# What a CIA30 Family Protein Asks of a Nanobody

How does a small antibody domain hold on to a surface that is greasy in one place and strongly charged in the next? That is the problem posed by this CIA30 family protein from Pseudomonadota. The binder is a nanobody, which touches its target mainly through three loops, CDR1 to CDR3. Residues are numbered sequentially along each chain as shown.

Target sequence: MQAEVSTENNGGFVQMALDLADGEALDASSYAGLEIEVFGNGERYNAHLRTTDTRLPWQAYRASFSAEPQWRRLLLPFSDFAPHRIDQPLRRDRLRRLGLVAIGRPFTAELCVARVALYRGDD

Starting nanobody: QVQLVESGGGLVQAGDSLRLSCAASGRYFEDLNLGWFRQAPGKERERVASINSIGGSTDYADSVKGRFTISRDNAKRTLYLQMNTLKPEDTAVYYCAANYPFSPLYWGQGTQVTVSS

Predicted complex (target, then binder):
Amino acid sequence: MQAEVSTENNGGFVQMALDLADGEALDASSYAGLEIEVFGNGERYNAHLRTTDTRLPWQAYRASFSAEPQWRRLLLPFSDFAPHRIDQPLRRDRLRRLGLVAIGRPFTAELCVARVALYRGDD
Amino acid sequence: QVQLVESGGGLVQAGDSLRLSCAASGRYFEDLNLGWFRQAPGKERERVASINSIGGSTDYADSVKGRFTISRDNAKRTLYLQMNTLKPEDTAVYYCAANYPFSPLYWGQGTQVTVSS
Repeated sequence: MQAEVSTENNGGFVQMALDLADGEALDASSYAGLEIEVFGNGERYNAHLRTTDTRLPWQAYRASFSAEPQWRRLLLPFSDFAPHRIDQPLRRDRLRRLGLVAIGRPFTAELCVARVALYRGDD
Repeated sequence: QVQLVESGGGLVQAGDSLRLSCAASGRYFEDLNLGWFRQAPGKERERVASINSIGGSTDYADSVKGRFTISRDNAKRTLYLQMNTLKPEDTAVYYCAANYPFSPLYWGQGTQVTVSS
């Protein structure tokens, strides 16, 4: 499954956001995680996963990755997404948004995303 | 849910220094990305400096590198901008801005900085 990608330049704080759902939520309960295809600048980035449980702006489930200066396919297992400011464990049946944000250099982030998909684990 | 109040602006001479402060209200100041922006008369608002919530990494516009220093004090819930070697071109209203990642920016009301030659 693929979702549409959007980029926001929120007053000079560069971040990328992707709506994962056509409606209120995407049910990814049969999947193991996210697969992303990225080209970056060698810096580290956070992936923020938001669900219908993340009702407040400071809440997210977070994982990190490095984006090398060549196209790479990266796997981000749902188990790597740690709760931030939320007590509810990640529920995979209600995904809403994926956000990518630079950890090291917010004004000079150089990240391209070609593809975002769900992947399945072992049976 | 976040309110921002700037202070420390004023009229100074070229070459002087000035320190701006921004007091923030609201939850989890340590999670906010923070920045200073400025707008001169007849110009668009531009970024000056930013400091992210993760790792405390800083970034600066080319026009202020080496002269301005951004910093934050999470215990005092305050953002600072130390402005050294001020130039007339630095004359503007300076705005504090903040957001939680992937949320809209909150803005302060601004503080005037005027640098005379």

The site on the target combines strands and loops. The strands carry H48, R50, R62, H84 and R97, a largely basic set. The loops add aromatic W58 and F107, along with R85 and R105. A binder therefore has to offer greasy surface and negative charge, each in the right place.

In the starting model, CDR1 reaches the target's W58, H84 and R85. CDR2 lies along the loop from I103 to F107, and CDR3 covers the middle of the strands.

Everything here is computed, not measured: a model predicted each structure, and each edit's effect comes from comparing the predicted interfaces. Edits were made in groups on the best design so far, called the parent, so a result belongs to the group unless another design separates its members.

## D31S and G35E

Binder residue D31, in CDR1, hydrogen-bonded to the target's H84 and formed a salt bridge with its R85. G35, at the far end of the same loop, had no lasting contact. The edits put a small, neutral serine at 31 and a large, acidic glutamate at 35.

With D31S and G35E, predicted binding came out far weaker than for the parent, which stayed in place. The model could not place this variant reliably, so there are no new contacts to read. One plausible reason is that serine has no charge to offer R85, though G35E may share the blame.

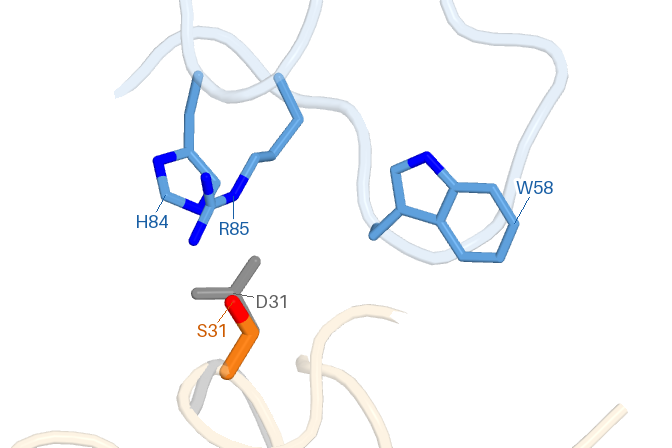
Close-up of D31S laid onto the earlier design's pose, near target residues W58, H84 and R85, with the old side chain gray, the new one orange and the target's residues blue. Throughout, dashed lines are the polar contacts of just the one model drawn; the text counts only contacts that most of the models share.

## D31G and S50N

D31 was edited again, this time to glycine, which has no side chain beyond a hydrogen. In CDR2, S50 rested against the target's F13, and the edit made it the larger, more polar asparagine.

For the D31G and S50N variant, predicted affinity for the target fell far below the parent's, and the parent was kept. Again the model settled on no dependable arrangement. Glycine, like serine, cannot supply the negative charge that faced R85, which may be part of the reason.

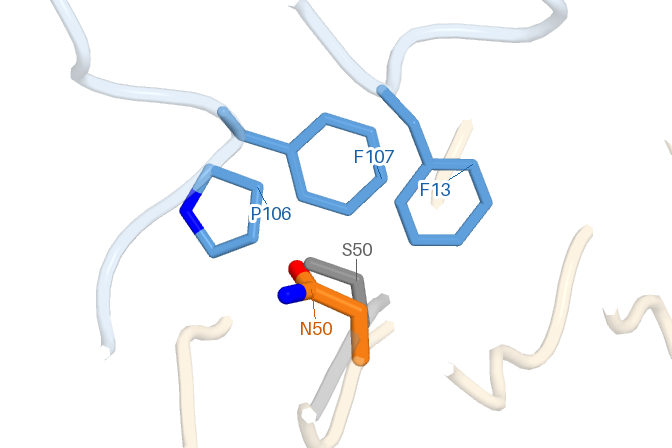
Close-up of S50N, with target residues F13, P106 and F107.

## N52S and P101L

N52, in CDR2, only grazed the target's A102, I103 and G104. P101, in CDR3, sat against H48. The edits brought in a smaller polar residue at 52 and a longer, more flexible greasy one at 101.

In the N52S and P101L variant, recognition of the target was predicted to be better, and this design became the parent. L101 now touched the target's H48, W58 and A60, while S52 hydrogen-bonded to the backbone of I103 and met P106. The whole nanobody also shifted, moving N33 from F13 to P106 and F107. Leucine's longer reach probably helped, but the two edits can't be separated.

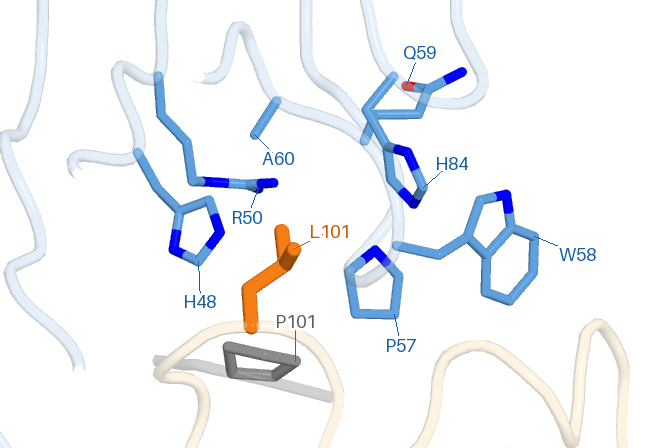
Close-up of P101L, with target residues H48, W58 and A60 among those drawn.

## D31E and N99R

D31 still held the target's H84 and R85. Glutamate keeps the negative charge on a side chain one carbon longer. N99, at the start of CDR3, hydrogen-bonded to Q15, and the edit made it a long, positive arginine.

Predicted affinity for the D31E and N99R variant went down, so the parent stayed. The new contacts alone would not suggest it: E31 kept both polar partners and added W58, while R99 kept Q15 and gained F107 and the backbone of P106. However, S52 lost its hydrogen bond to I103, and I54 lost its contact there. Those losses in CDR2 may have outweighed the gains.

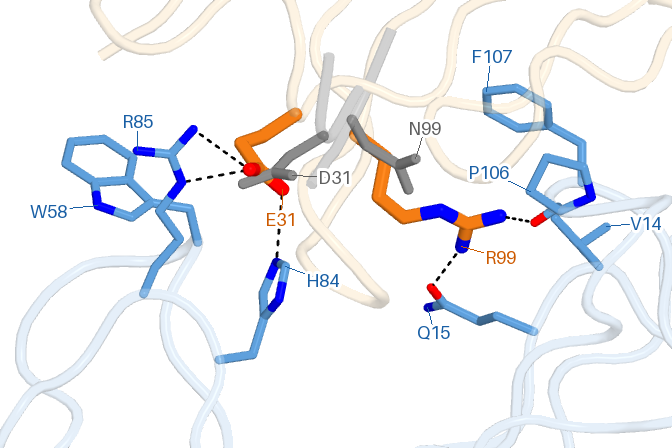
Close-up of N99R and D31E, with target residues Q15, H84, R85, P106 and F107 among those drawn.

## N99R, L101P and P104G

N99R returned with different partners. L101 was touching the target's H48, W58 and A60, and the edit restored the starting proline. P104, later in CDR3, had no steady contact, and glycine there would make the loop more flexible.

With N99R, L101P and P104G, binding was predicted to be weaker than for the parent, which was retained. P101 touched only H48, and R99 kept just the hydrogen bond to Q15. S103 picked up P57. The likeliest reason is the greasy contact given up at 101, although the looser loop could also matter.

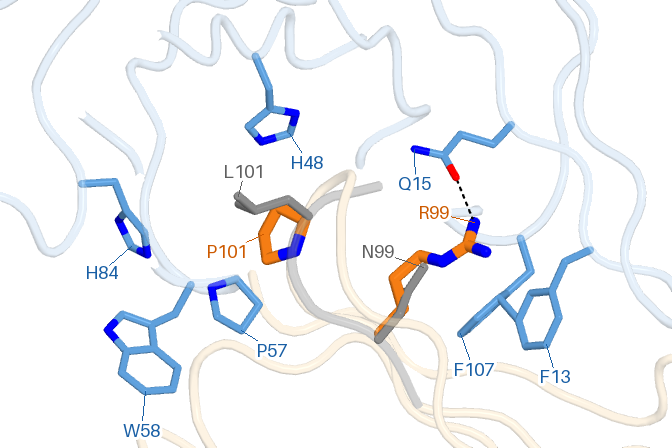
Close-up of L101P and N99R, with target residues Q15, H48, W58 and F107 among those drawn.

## Y28T and D31E

Y28, in CDR1, lay against the target's W58 and R85. Threonine is much smaller and not aromatic. D31E appeared again beside it, at the residue pairing with H84 and R85.

For the Y28T and D31E variant, predicted affinity dropped far below the parent's, and the parent stood. No trustworthy placement emerged. Losing the tyrosine's broad surface beside W58 may have contributed, but D31E had also been part of an earlier weaker design.

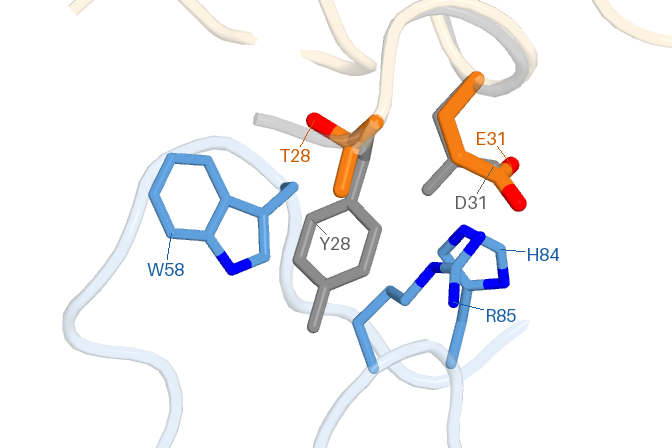
Close-up of D31E and Y28T laid onto the earlier design's pose, with target residues W58, H84 and R85.

## N99R, F102E and S103L

Three neighbors in CDR3 changed together. N99 hydrogen-bonded to the target's Q15. F102 lay over A17, H48, R50 and G99, an aromatic ring among basic residues. S103 made only slight contact with Q15. The edits were arginine, glutamate and leucine.

In the N99R, F102E and S103L variant, the target was predicted to be recognized better, and this became the new parent. E102 formed salt bridges with R50 and R97 and a hydrogen bond with H48. L103 settled on R50 and P57, while R99 reached F107 and the backbone of P106. S52 lost its hydrogen bond to I103. The clearest likely reason is the negative charge now placed between two arginines.

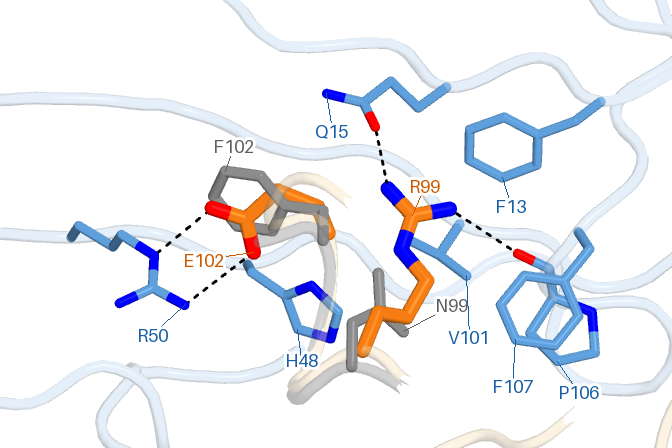
Close-up of F102E and N99R, with target residues H48, R50, P106 and F107 among those drawn.

## S50K and Y100G

S50 now touched the target's F107, and lysine would put a long, positive chain there. Y100, in CDR3, covered P57 and W58, and glycine would remove that side chain altogether.

Predicted affinity for the S50K and Y100G variant went down by a large margin, leaving the parent unchanged. The model gave no reliable pose. A likely cause is the loss of the aromatic cover over P57 and W58, but lysine's bulk and charge may also have done harm.

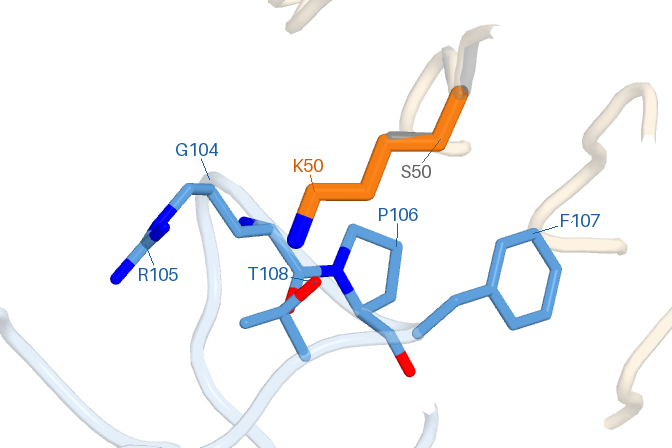
Close-up of S50K laid onto the earlier design's pose, with target residues R105 and F107 among those drawn.

## Y28V, L34G and L103F

Y28 still lay on the target's W58 and R85. L34, at the inner end of CDR1, just brushed F107. L103 sat on R50 and P57. The edits shortened the first, removed the second side chain and enlarged the third.

With Y28V, L34G and L103F, predicted binding was far weaker than for the parent, which carried on. No interface could be modelled with confidence. Glycine at 34 may loosen the loop as well as remove a greasy side chain, but nothing here singles out one edit.

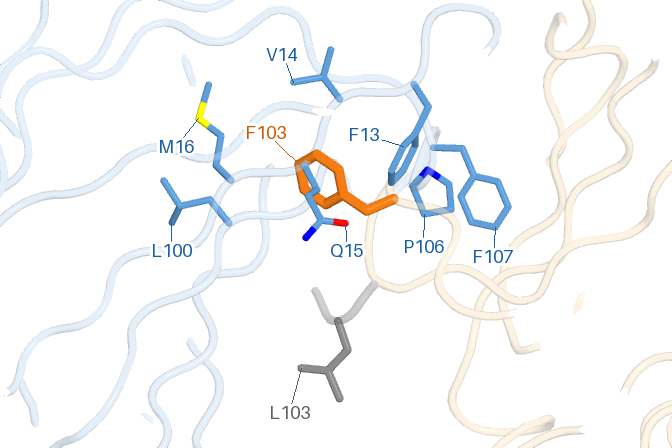
Close-up of L103F laid onto the earlier design's pose, with target residues F13, Q15 and F107 among those drawn.

## Y28A, D59W and L101Q

Y28 was cut back to alanine. D59, in CDR2, lay against the target's R105, and the edit replaced its acid with a large aromatic ring. L101, resting on H48, W58 and A60, became polar glutamine.

For the Y28A, D59W and L101Q variant, affinity was predicted to fall far below the parent's, so nothing was carried forward. The model found no convincing pose. All three edits removed chemistry that seemed to suit its surroundings, including the negative charge beside R105, and their shares can't be told apart.

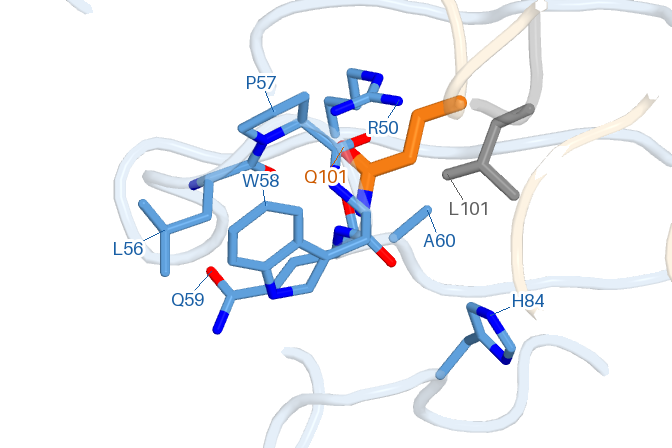
Close-up of L101Q laid onto the earlier design's pose, with target residues W58 and A60 among those drawn.

## Y100T, L103F and P104S

Y100 covered the target's P57 and W58, and threonine is smaller and lacks the ring. L103, on R50 and P57, was again made phenylalanine. P104, barely in contact with Q15, became serine.

In the Y100T, L103F and P104S variant, recognition was predicted to be far poorer, and the parent remained. T100 kept P57 but lost W58. F103 moved to A17, H48, G99 and V101, and E102 lost its contacts with H48 and R97. The larger ring at 103 may have displaced the neighboring acid, which would cost more than the new greasy contacts returned.

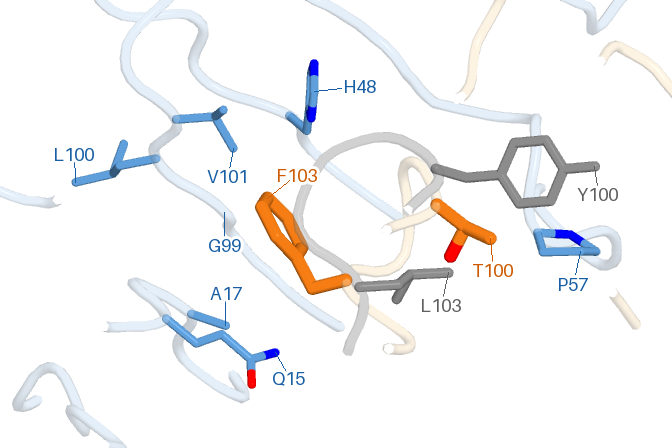
Close-up of L103F and Y100T, with target residues A17, H48, P57, G99 and V101 among those drawn.

## S50G and L105F

S50 touched the target's F107, and glycine would remove its side chain. L105, at the end of CDR3, sat on F13 and F107, and phenylalanine would be larger but still greasy.

Predicted affinity for the S50G and L105F variant went down, and the parent was kept. F105 held both phenylalanines and added N10, yet G50 only skimmed F107, L101 lost W58, and a backbone hydrogen bond between the binder's R45 and the target's G11 disappeared. The extra size at 105 seems to have brought no overall benefit, perhaps because it disturbed its surroundings.

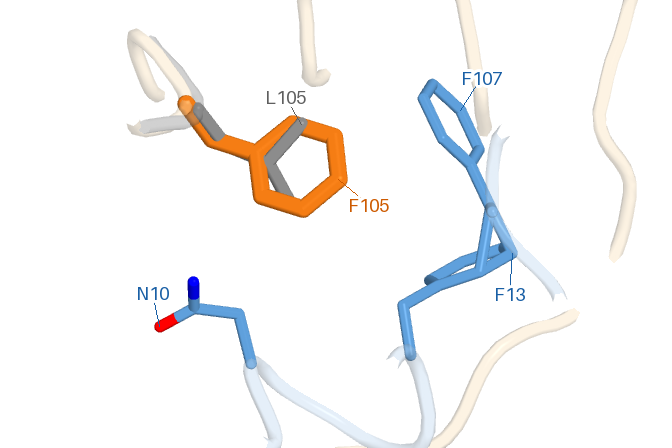
Close-up of L105F, with target residues N10, F13 and F107.

## L101W and E102F

L101 lay on the target's H48, W58 and A60, and tryptophan is far bulkier. E102 bridged R50 and R97 and hydrogen-bonded to H48, and the edit returned it to the starting phenylalanine.

With L101W and E102F, predicted binding came out far weaker than for the parent, which held its place. Contacts were plentiful: W101 touched H48, W58, H84 and V101, and F102 spread over Q15, A17, H48, R50, R97 and G99. The nanobody had shifted, however, and both salt bridges were gone. Greasy surface probably could not make up for the missing negative charge.

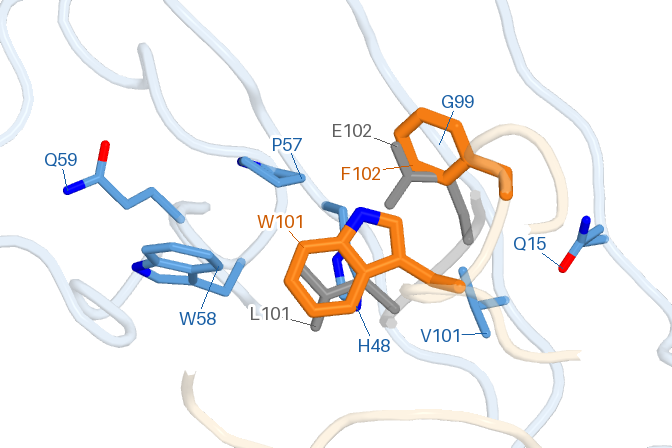
Close-up of E102F and L101W, with target residues H48, W58, G99 and V101 among those drawn.

## D59L, L101V and L105A

All three edits altered contact residues. D59 lay on the target's R105, L101 on H48, W58 and A60, and L105 on F13 and F107. Leucine removed the acid, while valine and alanine shortened the other two.

For the D59L, L101V and L105A variant, predicted affinity fell far below the parent's, and the parent was retained. L59 just grazed T108, V101 lost W58 and A60, and A105 lost F107. The shorter side chains probably left gaps, with the lost charge at 59 a further possible cost.

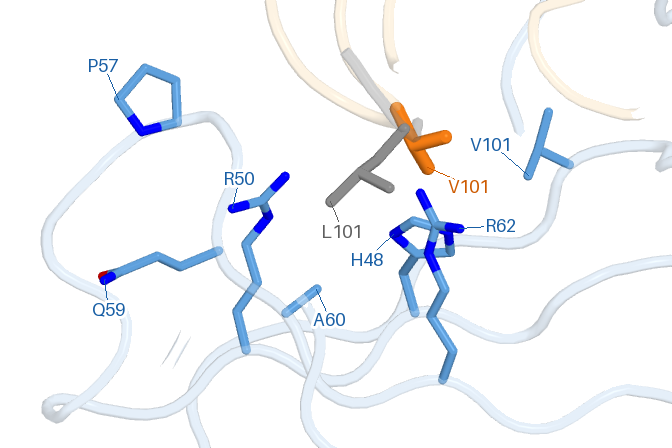
Close-up of L101V, with target residues H48, A60 and V101 among those drawn.

## L34W and L101F

L34 brushed the target's F107, and tryptophan would be much larger. L101, on H48, W58 and A60, became phenylalanine, which is greasy but bulkier and more rigid.

In the L34W and L101F variant, recognition of the target was predicted to be far poorer, and the parent stayed. The model offered no firm pose. Too much bulk is a reasonable suspicion at either position.

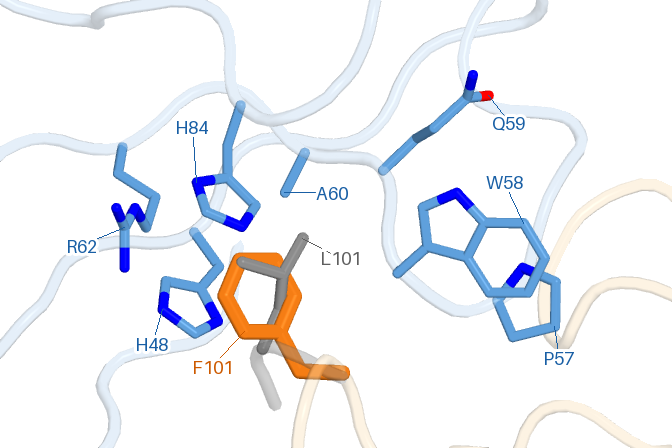
Close-up of L101F, with target residues H48, W58 and A60 among those drawn.

## E30W, R99L and L101W

E30, in CDR1, formed a salt bridge with the target's R85, which tryptophan cannot do. R99 hydrogen-bonded to the backbone of P106 and lay on F107, and leucine would keep only the greasy part. L101W came up again.

Predicted affinity for the E30W, R99L and L101W variant went down sharply, and the parent was unchanged. With no dependable pose, the cause stays open, though two charged contacts were given up at once.

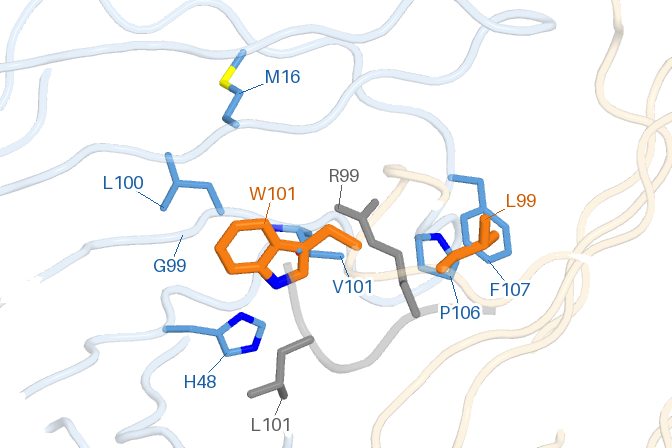
Close-up of L101W and R99L laid onto the earlier design's pose, with target residues H48, P106 and F107 among those drawn.

## I54V and D59R

I54, in CDR2, touched the target's I103, and valine is slightly shorter. D59 faced R105, and arginine would reverse its charge.

With I54V and D59R, binding was predicted to be far weaker than for the parent, which remained. V54 lost its steady contact. R59 gained several, touching R105, P106 and F107 and hydrogen-bonding to the backbone of G104 and R105, but the nanobody shifted and N33 and F37 lost contacts. Placing two positive charges together is a likely penalty.

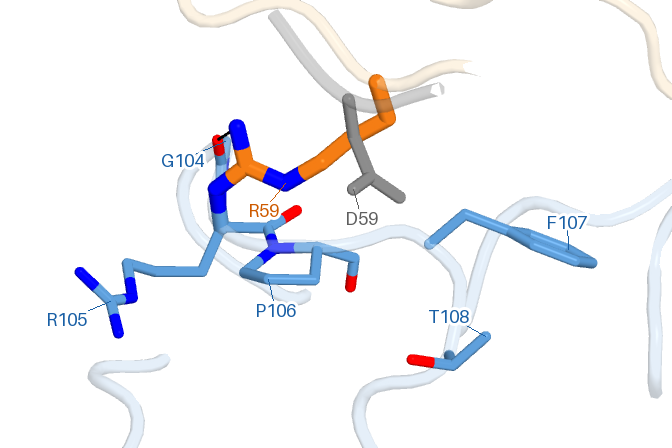
Close-up of D59R, with target residues G104, R105, P106 and F107 among those drawn.

## Y28N and I54W

Y28 covered the target's W58 and R85, and asparagine is smaller and polar. I54 touched I103, and tryptophan would add a large ring.

For the Y28N and I54W variant, predicted affinity stayed about level with the parent's, and the parent was kept. N28 held on to W58, while W54 left I103 and only brushed R85. E30 lost its salt bridge, but D31 gained contact with W58 and R85. These gains and losses may roughly cancel.

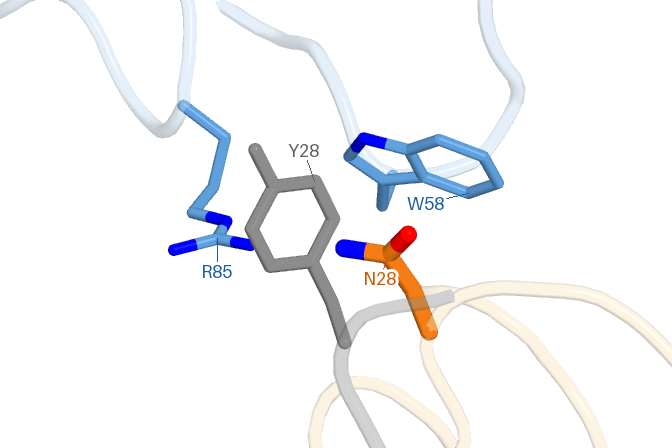
Close-up of Y28N, with target residues W58 and R85.

## I54D and G55D

I54 still rested on the target's I103, and G55 beside it had no steady contact. The edits put two acids side by side at the tip of CDR2.

In the I54D and G55D variant, recognition of the target was predicted to be better, and this design became the parent. D54 formed a salt bridge with R62 and a hydrogen bond with N46 while still touching I103. S52 regained its hydrogen bond to the backbone of I103. D55 made only slight contact, and a few framework contacts were lost. The new charge pairing with R62 is the likeliest reason.

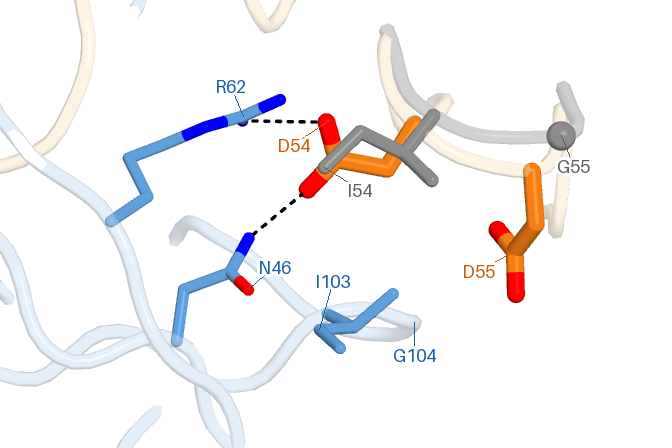
Close-up of I54D and G55D, with target residues N46, R62, I103 and G104.

## The final design

That last variant is the best overall, and its predicted binding is far stronger than the starting design's. It carries seven changes: N52S, I54D and G55D in CDR2, and N99R, P101L, F102E and S103L in CDR3.

Final nanobody: QVQLVESGGGLVQAGDSLRLSCAASGRYFEDLNLGWFRQAPGKERERVASISSDDGSTDYADSVKGRFTISRDNAKRTLYLQMNTLKPEDTAVYYCAARYLELPLYWGQGTQVTVSS

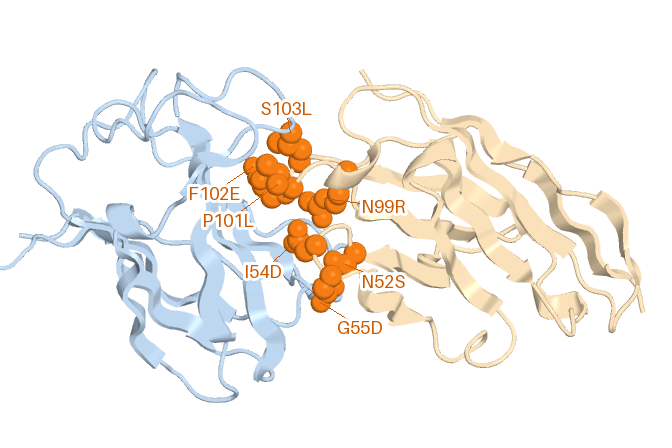
The whole final complex, with the target pale blue, the binder pale orange and the side chains that differ from the start shown as orange spheres.

## What this target wants from a binder

The predictions favor acids placed opposite the target's basic residues. At 102, glutamate suits R50 and R97: it arrived in a stronger design, and going back to phenylalanine came with a much weaker one. At 54, aspartate appears to suit R62. Aspartate at 31, facing H84 and R85, and at 59, beside R105, are both worth keeping, since every design that changed either was predicted to be weaker, though always with other edits present.

Greasy contacts need the right size as well as the right character. Leucine at 101 fits H48 and W58, and proline, valine, glutamine, phenylalanine and tryptophan all appeared in weaker designs. Leucine also looks sound at 103 and 105. Tyrosine at 100 covers P57 and W58, and both smaller replacements came with large losses. Tyrosine at 28 is less certain, because asparagine was tolerated in one pairing.

Small residues suit 50 and 52, where serine sits close to the loop from I103 to F107. Arginine at 99 can reach P106 and F107, but it appeared in both weaker and stronger designs, so its value seems to depend on its neighbors.

What to avoid is removing an acid that faces an arginine, adding positive charge near R105, or swapping a well-fitted leucine for a bulkier ring. More contacts did not always mean stronger predicted binding; matching charge and size seems to have mattered more.